Student: My target is an SCO4402 family protein from Nocardia: MIENPEARNAVIDILGDLADPSFQQRVWVERRGDPNLIENLDEAVSDLFDLYLDNENIERYIGAVLRNSREAKIMADLADVLLPLYASLPPGTSDAAAIAMPEWSKVVETARAALRTFSDE

The starting binder is a nanobody: DVQLVESGGGLVQPGGSLRLSCAYSGSIYGRIDMDWYRQAPGKERELVAGILIRGSSYADSTNYADSVKGRFTISRDSAKNTVYLQMNSLKPEDTAVYYCNARNILFDDAEDYWGQGTQVTVSS

How does it sit?

Tutor: Structures and binding outcomes here are all computed, not measured. Numbering is sequential along each chain, not an antibody scheme. In CDR1, R31 forms salt bridges with target D17 and D20. In CDR2, R54 pairs with target D17 and E39 and joins L52 against target F23. In CDR3, L106, F107 and D108 meet target L115, R116 and R112, respectively.

Student: Binder F107 rests on target R116. Does F107->W weaken or strengthen the association?

Tutor: It is predicted to strengthen it, making this the current lead. W107 has no stable contact, though binder L106 now reaches target R112. The contacts don't clearly explain the gain.

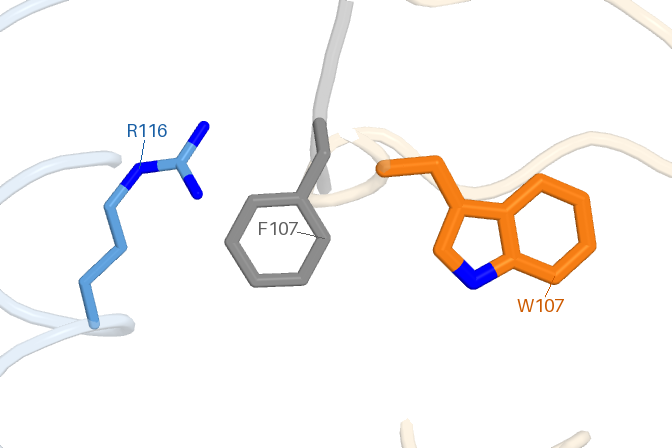
F107->W beside target R116, with the old side chain gray, the new one orange and target residues blue. Throughout, dashed lines are the polar contacts of just the one model drawn; the text goes by what most predictions agree on, which may be fewer bonds.

Student: Binder R54 holds target D17, E39 and F23, while S56 hydrogen-bonds to target N9. Does R54->Y/S56->N improve binding, or is it a liability?

Tutor: It's a severe predicted liability, and no reliable pose emerges. Removing a positive charge between acidic residues is a plausible cause, but either replacement could contribute.

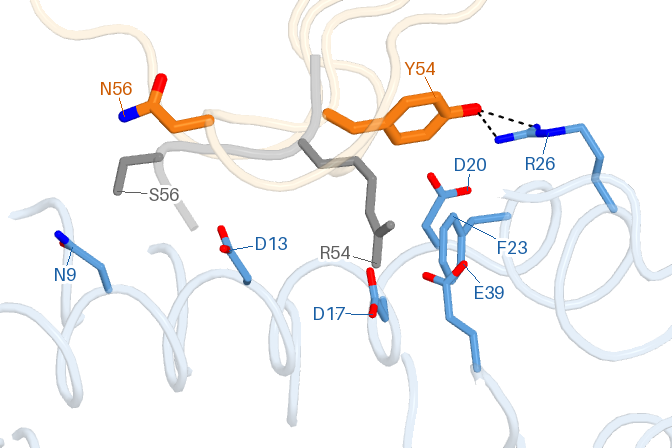
R54->Y/S56->N with target N9, D13, D17, F23 and E39.

Student: Binder D108 currently has no stable partner. If we change it along with that arginine, as R54->F/D108->W, do we lose affinity?

Tutor: Yes, predicted affinity falls sharply, and the binder's placement is uncertain. Phenylalanine probably cannot make up for the arginine's salt bridges.

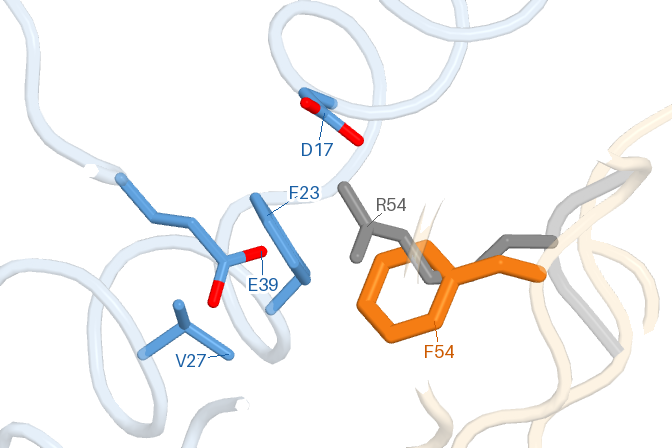
R54->F with target D17, F23, V27 and E39.

Student: Y29 in CDR1 has no lasting contact, and G55 in CDR2 only grazes target D13. Would I regret ordering Y29->R/G55->N?

Tutor: No, modelled binding improves, and both carry forward. The pose shifts: R29 pairs with target D120, N55 hydrogen-bonds to target N9 and D13, and binder D35 pairs with target R26, while R54 leaves target F23. The added polar contacts probably help, though neither replacement is isolated.

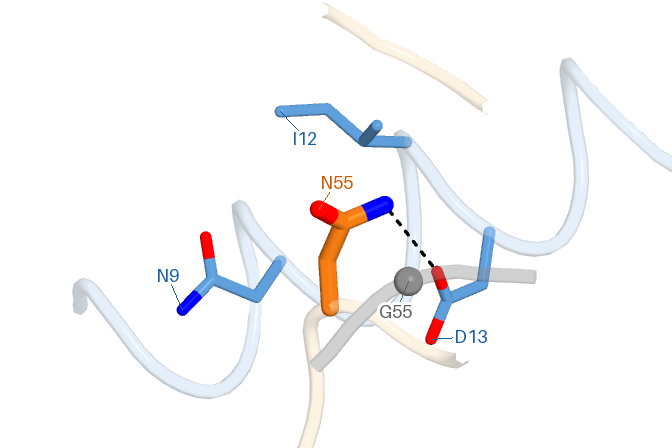
G55->N with target N9, I12 and D13.

Student: Binder R29 now pairs with target D120, and L106 lies against target L115 and R116. True or false: R29->S/L106->Q would outperform the current lead.

Tutor: False, it is expected to underperform. S29 loses the salt bridge, and Q106 keeps only target L115. Lost charge and poorer nonpolar packing may both matter.

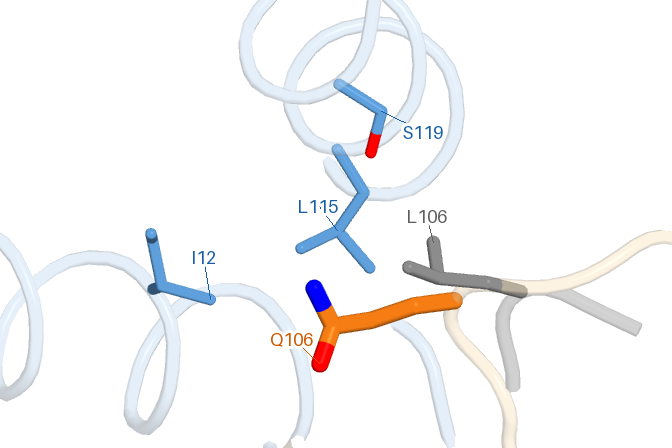
L106->Q with target I12, L115 and S119, the old binder laid onto the new pose.

Student: Binder R54 bridges target D17 and E39, and S57 hydrogen-bonds to target E6. For my report, what is the expected effect of R54->K/S57->H?

Tutor: It is expected to diminish binding greatly. K54 keeps target D17 but loses E39, and H57 lets go of target E6. Charge alone may be insufficient, since arginine's broad tip can span acids more readily than lysine's, but H57 confounds the comparison.

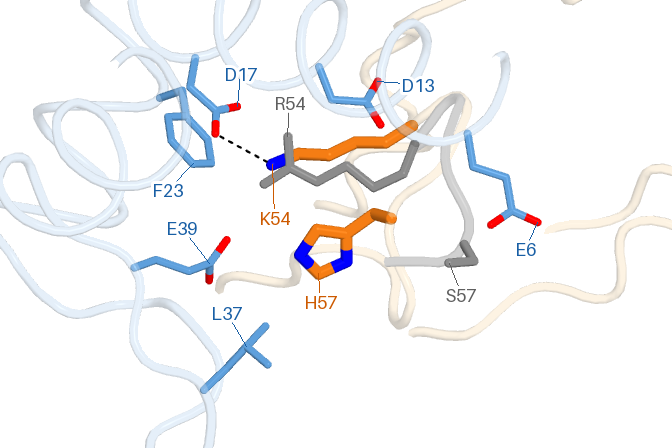
R54->K/S57->H with target E6, D13, D17 and E39.

Student: Binder Y58 touches and hydrogen-bonds to target Y52, and L106 meets target L115 and R116. Does Y58->R/L106->V weaken or strengthen the association?

Tutor: It strengthens it in the prediction and becomes the current lead. R58 lies along target A10 and I14 and pairs with D47. V106 keeps leucine's partners and adds a backbone hydrogen bond with target R116. Arginine seems suited to crossing a nonpolar patch toward an acid, though valine may share the credit.

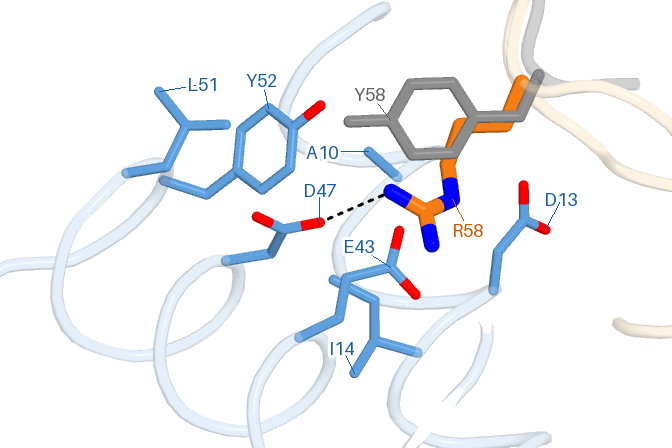
Y58->R with target A10, I14, E43, D47 and Y52.

Student: Binder S56 nestles against target N9 and A10 and hydrogen-bonds to D13, while S57 holds target E6. Does S56->H/S57->R improve binding, or is it a liability?

Tutor: It's a major computed liability, leaving no dependable pose. Larger side chains probably disrupt the serines' close hydrogen bonding to this helix.

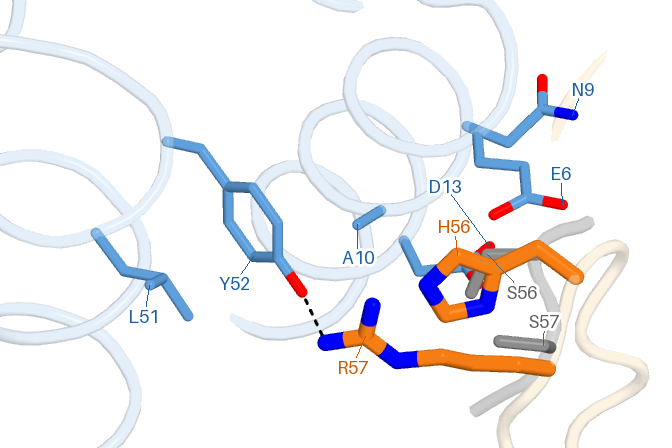
S56->H/S57->R with target E6, N9, A10 and D13.

Student: Binder N55 bonds to target N9 and D13, and V106 sits on target L115 and R116. If we make N55->E/V106->T, do we lose affinity?

Tutor: Yes, predicted affinity drops steeply. E55 still touches target N9, but of its hydrogen bonds only the backbone link to D13 survives, and T106 disengages. An acid beside target D13 and a hydroxyl at a nonpolar contact are both plausible costs.

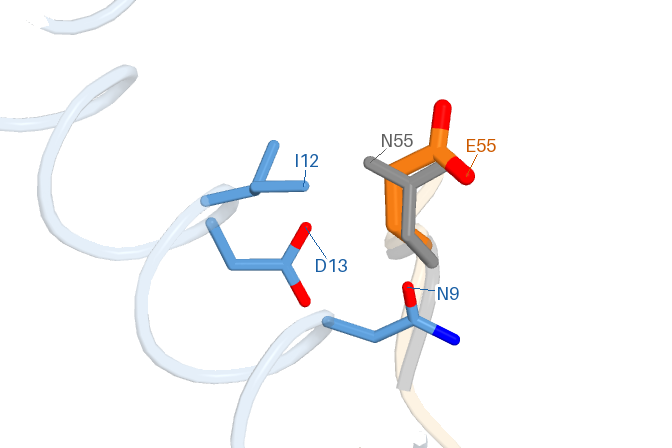
N55->E with target N9, I12 and D13.

Student: Binder D35 and D108 form salt bridges with target R26 and R112, respectively. Is D35->A/D108->E something I'd regret ordering?

Tutor: Probably; modelled binding gets worse. Both bridges disappear, and E108 merely brushes target R116. Alanine cannot pair with arginine, and glutamate's extra length may misplace its charge.

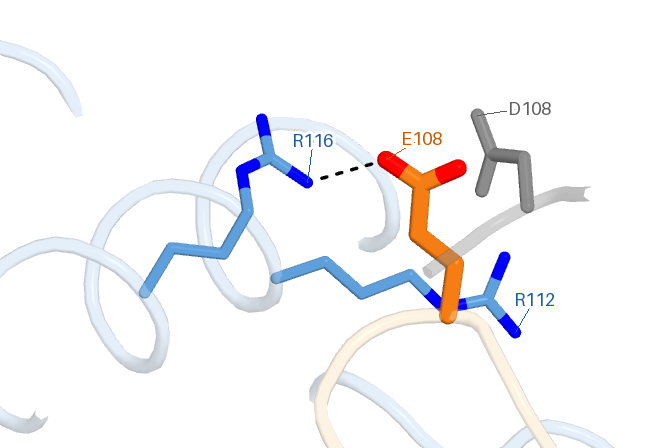
D108->E with target R112 and R116.

Student: Binder S57 bonds to target E6, and V106 contacts target L115 and R116. True or false: S57->D/V106->H would outperform the current lead.

Tutor: False, it is predicted to underperform. D57 keeps the backbone bond but puts negative charge beside target E6, and H106 finds no steady partner. Repulsion and lost packing could each contribute.

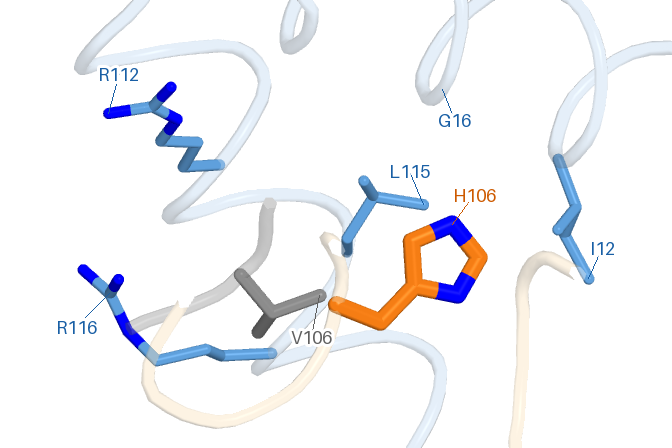
V106->H with target R112, L115 and R116.

Student: Binder S56 fits against target N9, A10 and D13, while R103 in CDR3 pairs with target D20, close to target R26. Briefly, what is the expected effect of S56->R/R103->Y?

Tutor: Much weaker binding is expected. With no trustworthy pose, I can only suspect crowding at binder position 56 and loss of the bridge to target D20.

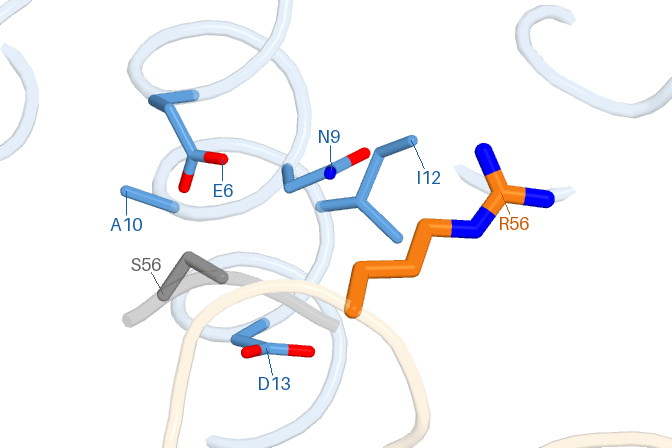
S56->R with target E6, N9, A10 and D13.

Student: Binder L52 leans on target F23, and D108 pairs with target R112. Does L52->I/D108->P weaken or strengthen the association?

Tutor: It strengthens the modelled association, giving a new current lead. I52 stays on target F23, P108 rests against target R112, and binder R58 gains a bridge to target E43. The charge at 108 thus appears dispensable. Proline may steady CDR3, but its effect isn't separable from isoleucine's.

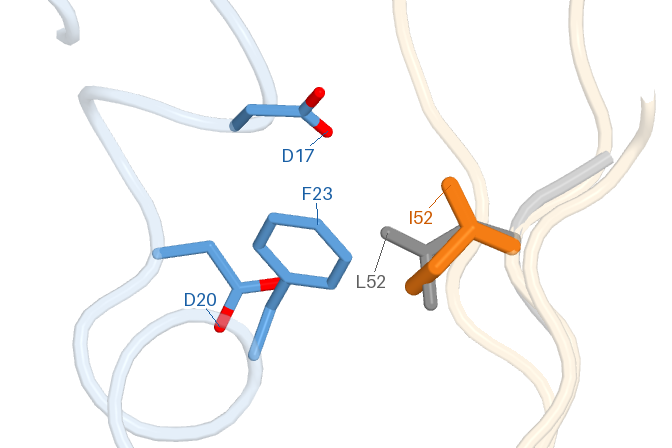
L52->I with target D17, D20 and F23.

Student: Binder G50 scarcely reaches target R26, and R54 still bridges target D17 and E39. Does G50->E/R54->N improve binding, or is it a liability?

Tutor: It's a large predicted liability. E50 pairs with target R26, but binder D35 loses that same partner, and N54 only touches target D13. The new bridge probably just displaces an old one, leaving the arginine's loss uncompensated.

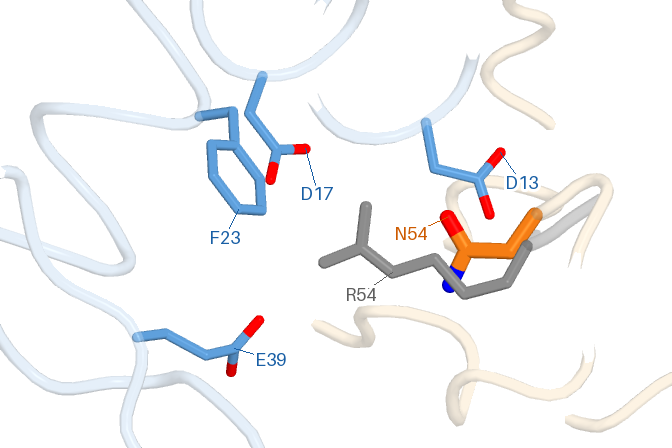
R54->N with target D13, D17, F23 and E39.

Student: With binder G50 near target R26, and S56 against target N9, A10 and D13, do we lose affinity by making G50->P/S56->N?

Tutor: Yes, computed affinity falls a long way, with no convincing pose. Proline may distort the strand leading into the CDR2 loop, and asparagine may not fit where serine does.

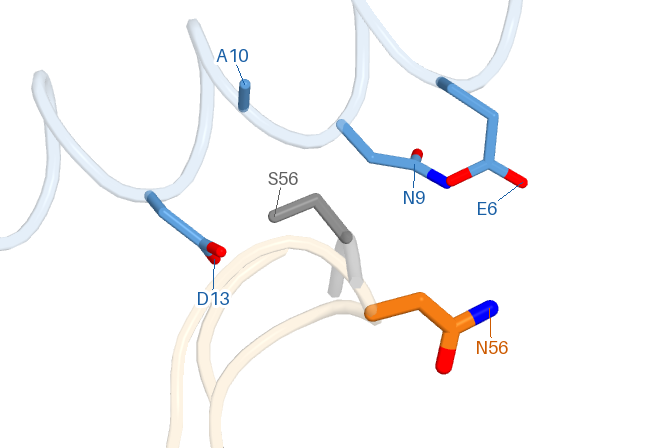
S56->N with target E6, N9, A10 and D13.

Student: Binder I52 presses against target F23. Would I regret ordering I52->T?

Tutor: Probably; predicted binding gets worse. T52 hardly reaches the ring, and although binder S61 now touches it, R58 loses target I14. This lone replacement suggests that target F23 prefers a larger, nonpolar partner.

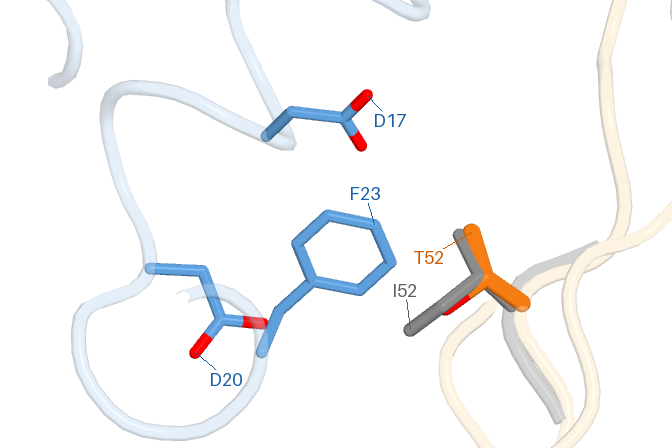
I52->T with target D17, D20 and F23.

Student: Binder D33 sits near the like-charged target D20, and S56 hydrogen-bonds to target D13 beside N9 and A10. True or false: D33->S/S56->Y would outperform the current lead.

Tutor: False, it is expected to underperform. S33 just skims target D20, Y56 rests on target E6 instead, and binder N55 and S57 lose hydrogen bonds. Disturbing CDR2 probably outweighs any relief from repulsion.

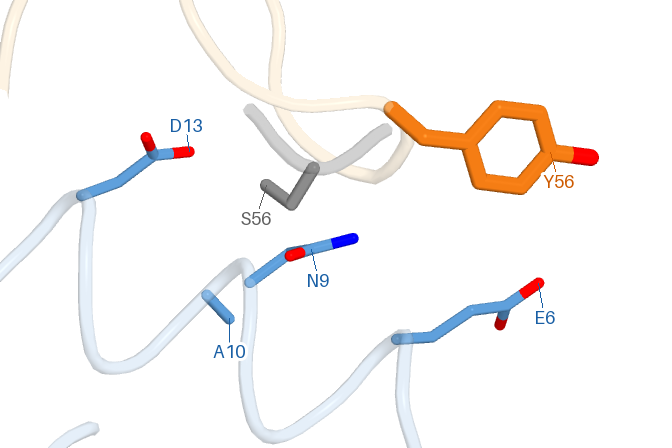
S56->Y with target E6, N9, A10 and D13.

Student: Which design comes out best overall?

Tutor: The one carrying Y29->R/L52->I/G55->N/Y58->R/L106->V/F107->W/D108->P, predicted to bind far better than the start, with a confidently modelled interface: DVQLVESGGGLVQPGGSLRLSCAYSGSIRGRIDMDWYRQAPGKERELVAGIIIRNSSRADSTNYADSVKGRFTISRDSAKNTVYLQMNSLKPEDTAVYYCNARNIVWPDAEDYWGQGTQVTVSS

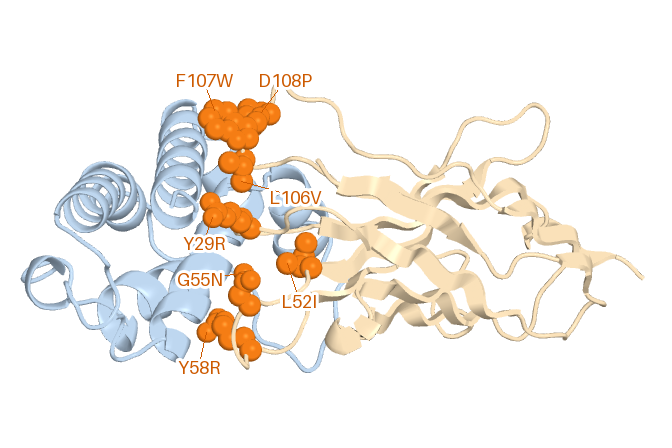
The final complex, with the target pale blue, the binder pale orange and side chains that differ from the start as orange spheres.

Student: So what does this target want from a binder?

Tutor: The predictions favor binder arginines facing the target's acids: R31 at D17 and D20, R54 at D17 and E39, R58 at E43 and D47, and R103 at D20. They also favor compact polar residues at binder 55 to 57, hydrogen-bonding along target E6, N9 and D13, and binder D35 opposite target R26.

For packing, they favor nonpolar side chains at binder 52, against target F23, and at 106, against target L115 and R116. Tryptophan suits binder 107, and proline is accommodated at 108.

They argue against replacing binder R54, even with lysine, enlarging S56, adding acids at 55 or 57, or making 52 or 106 polar. Only positions 52 and 107 are changed alone, so the other preferences are inferred from contacts and paired replacements.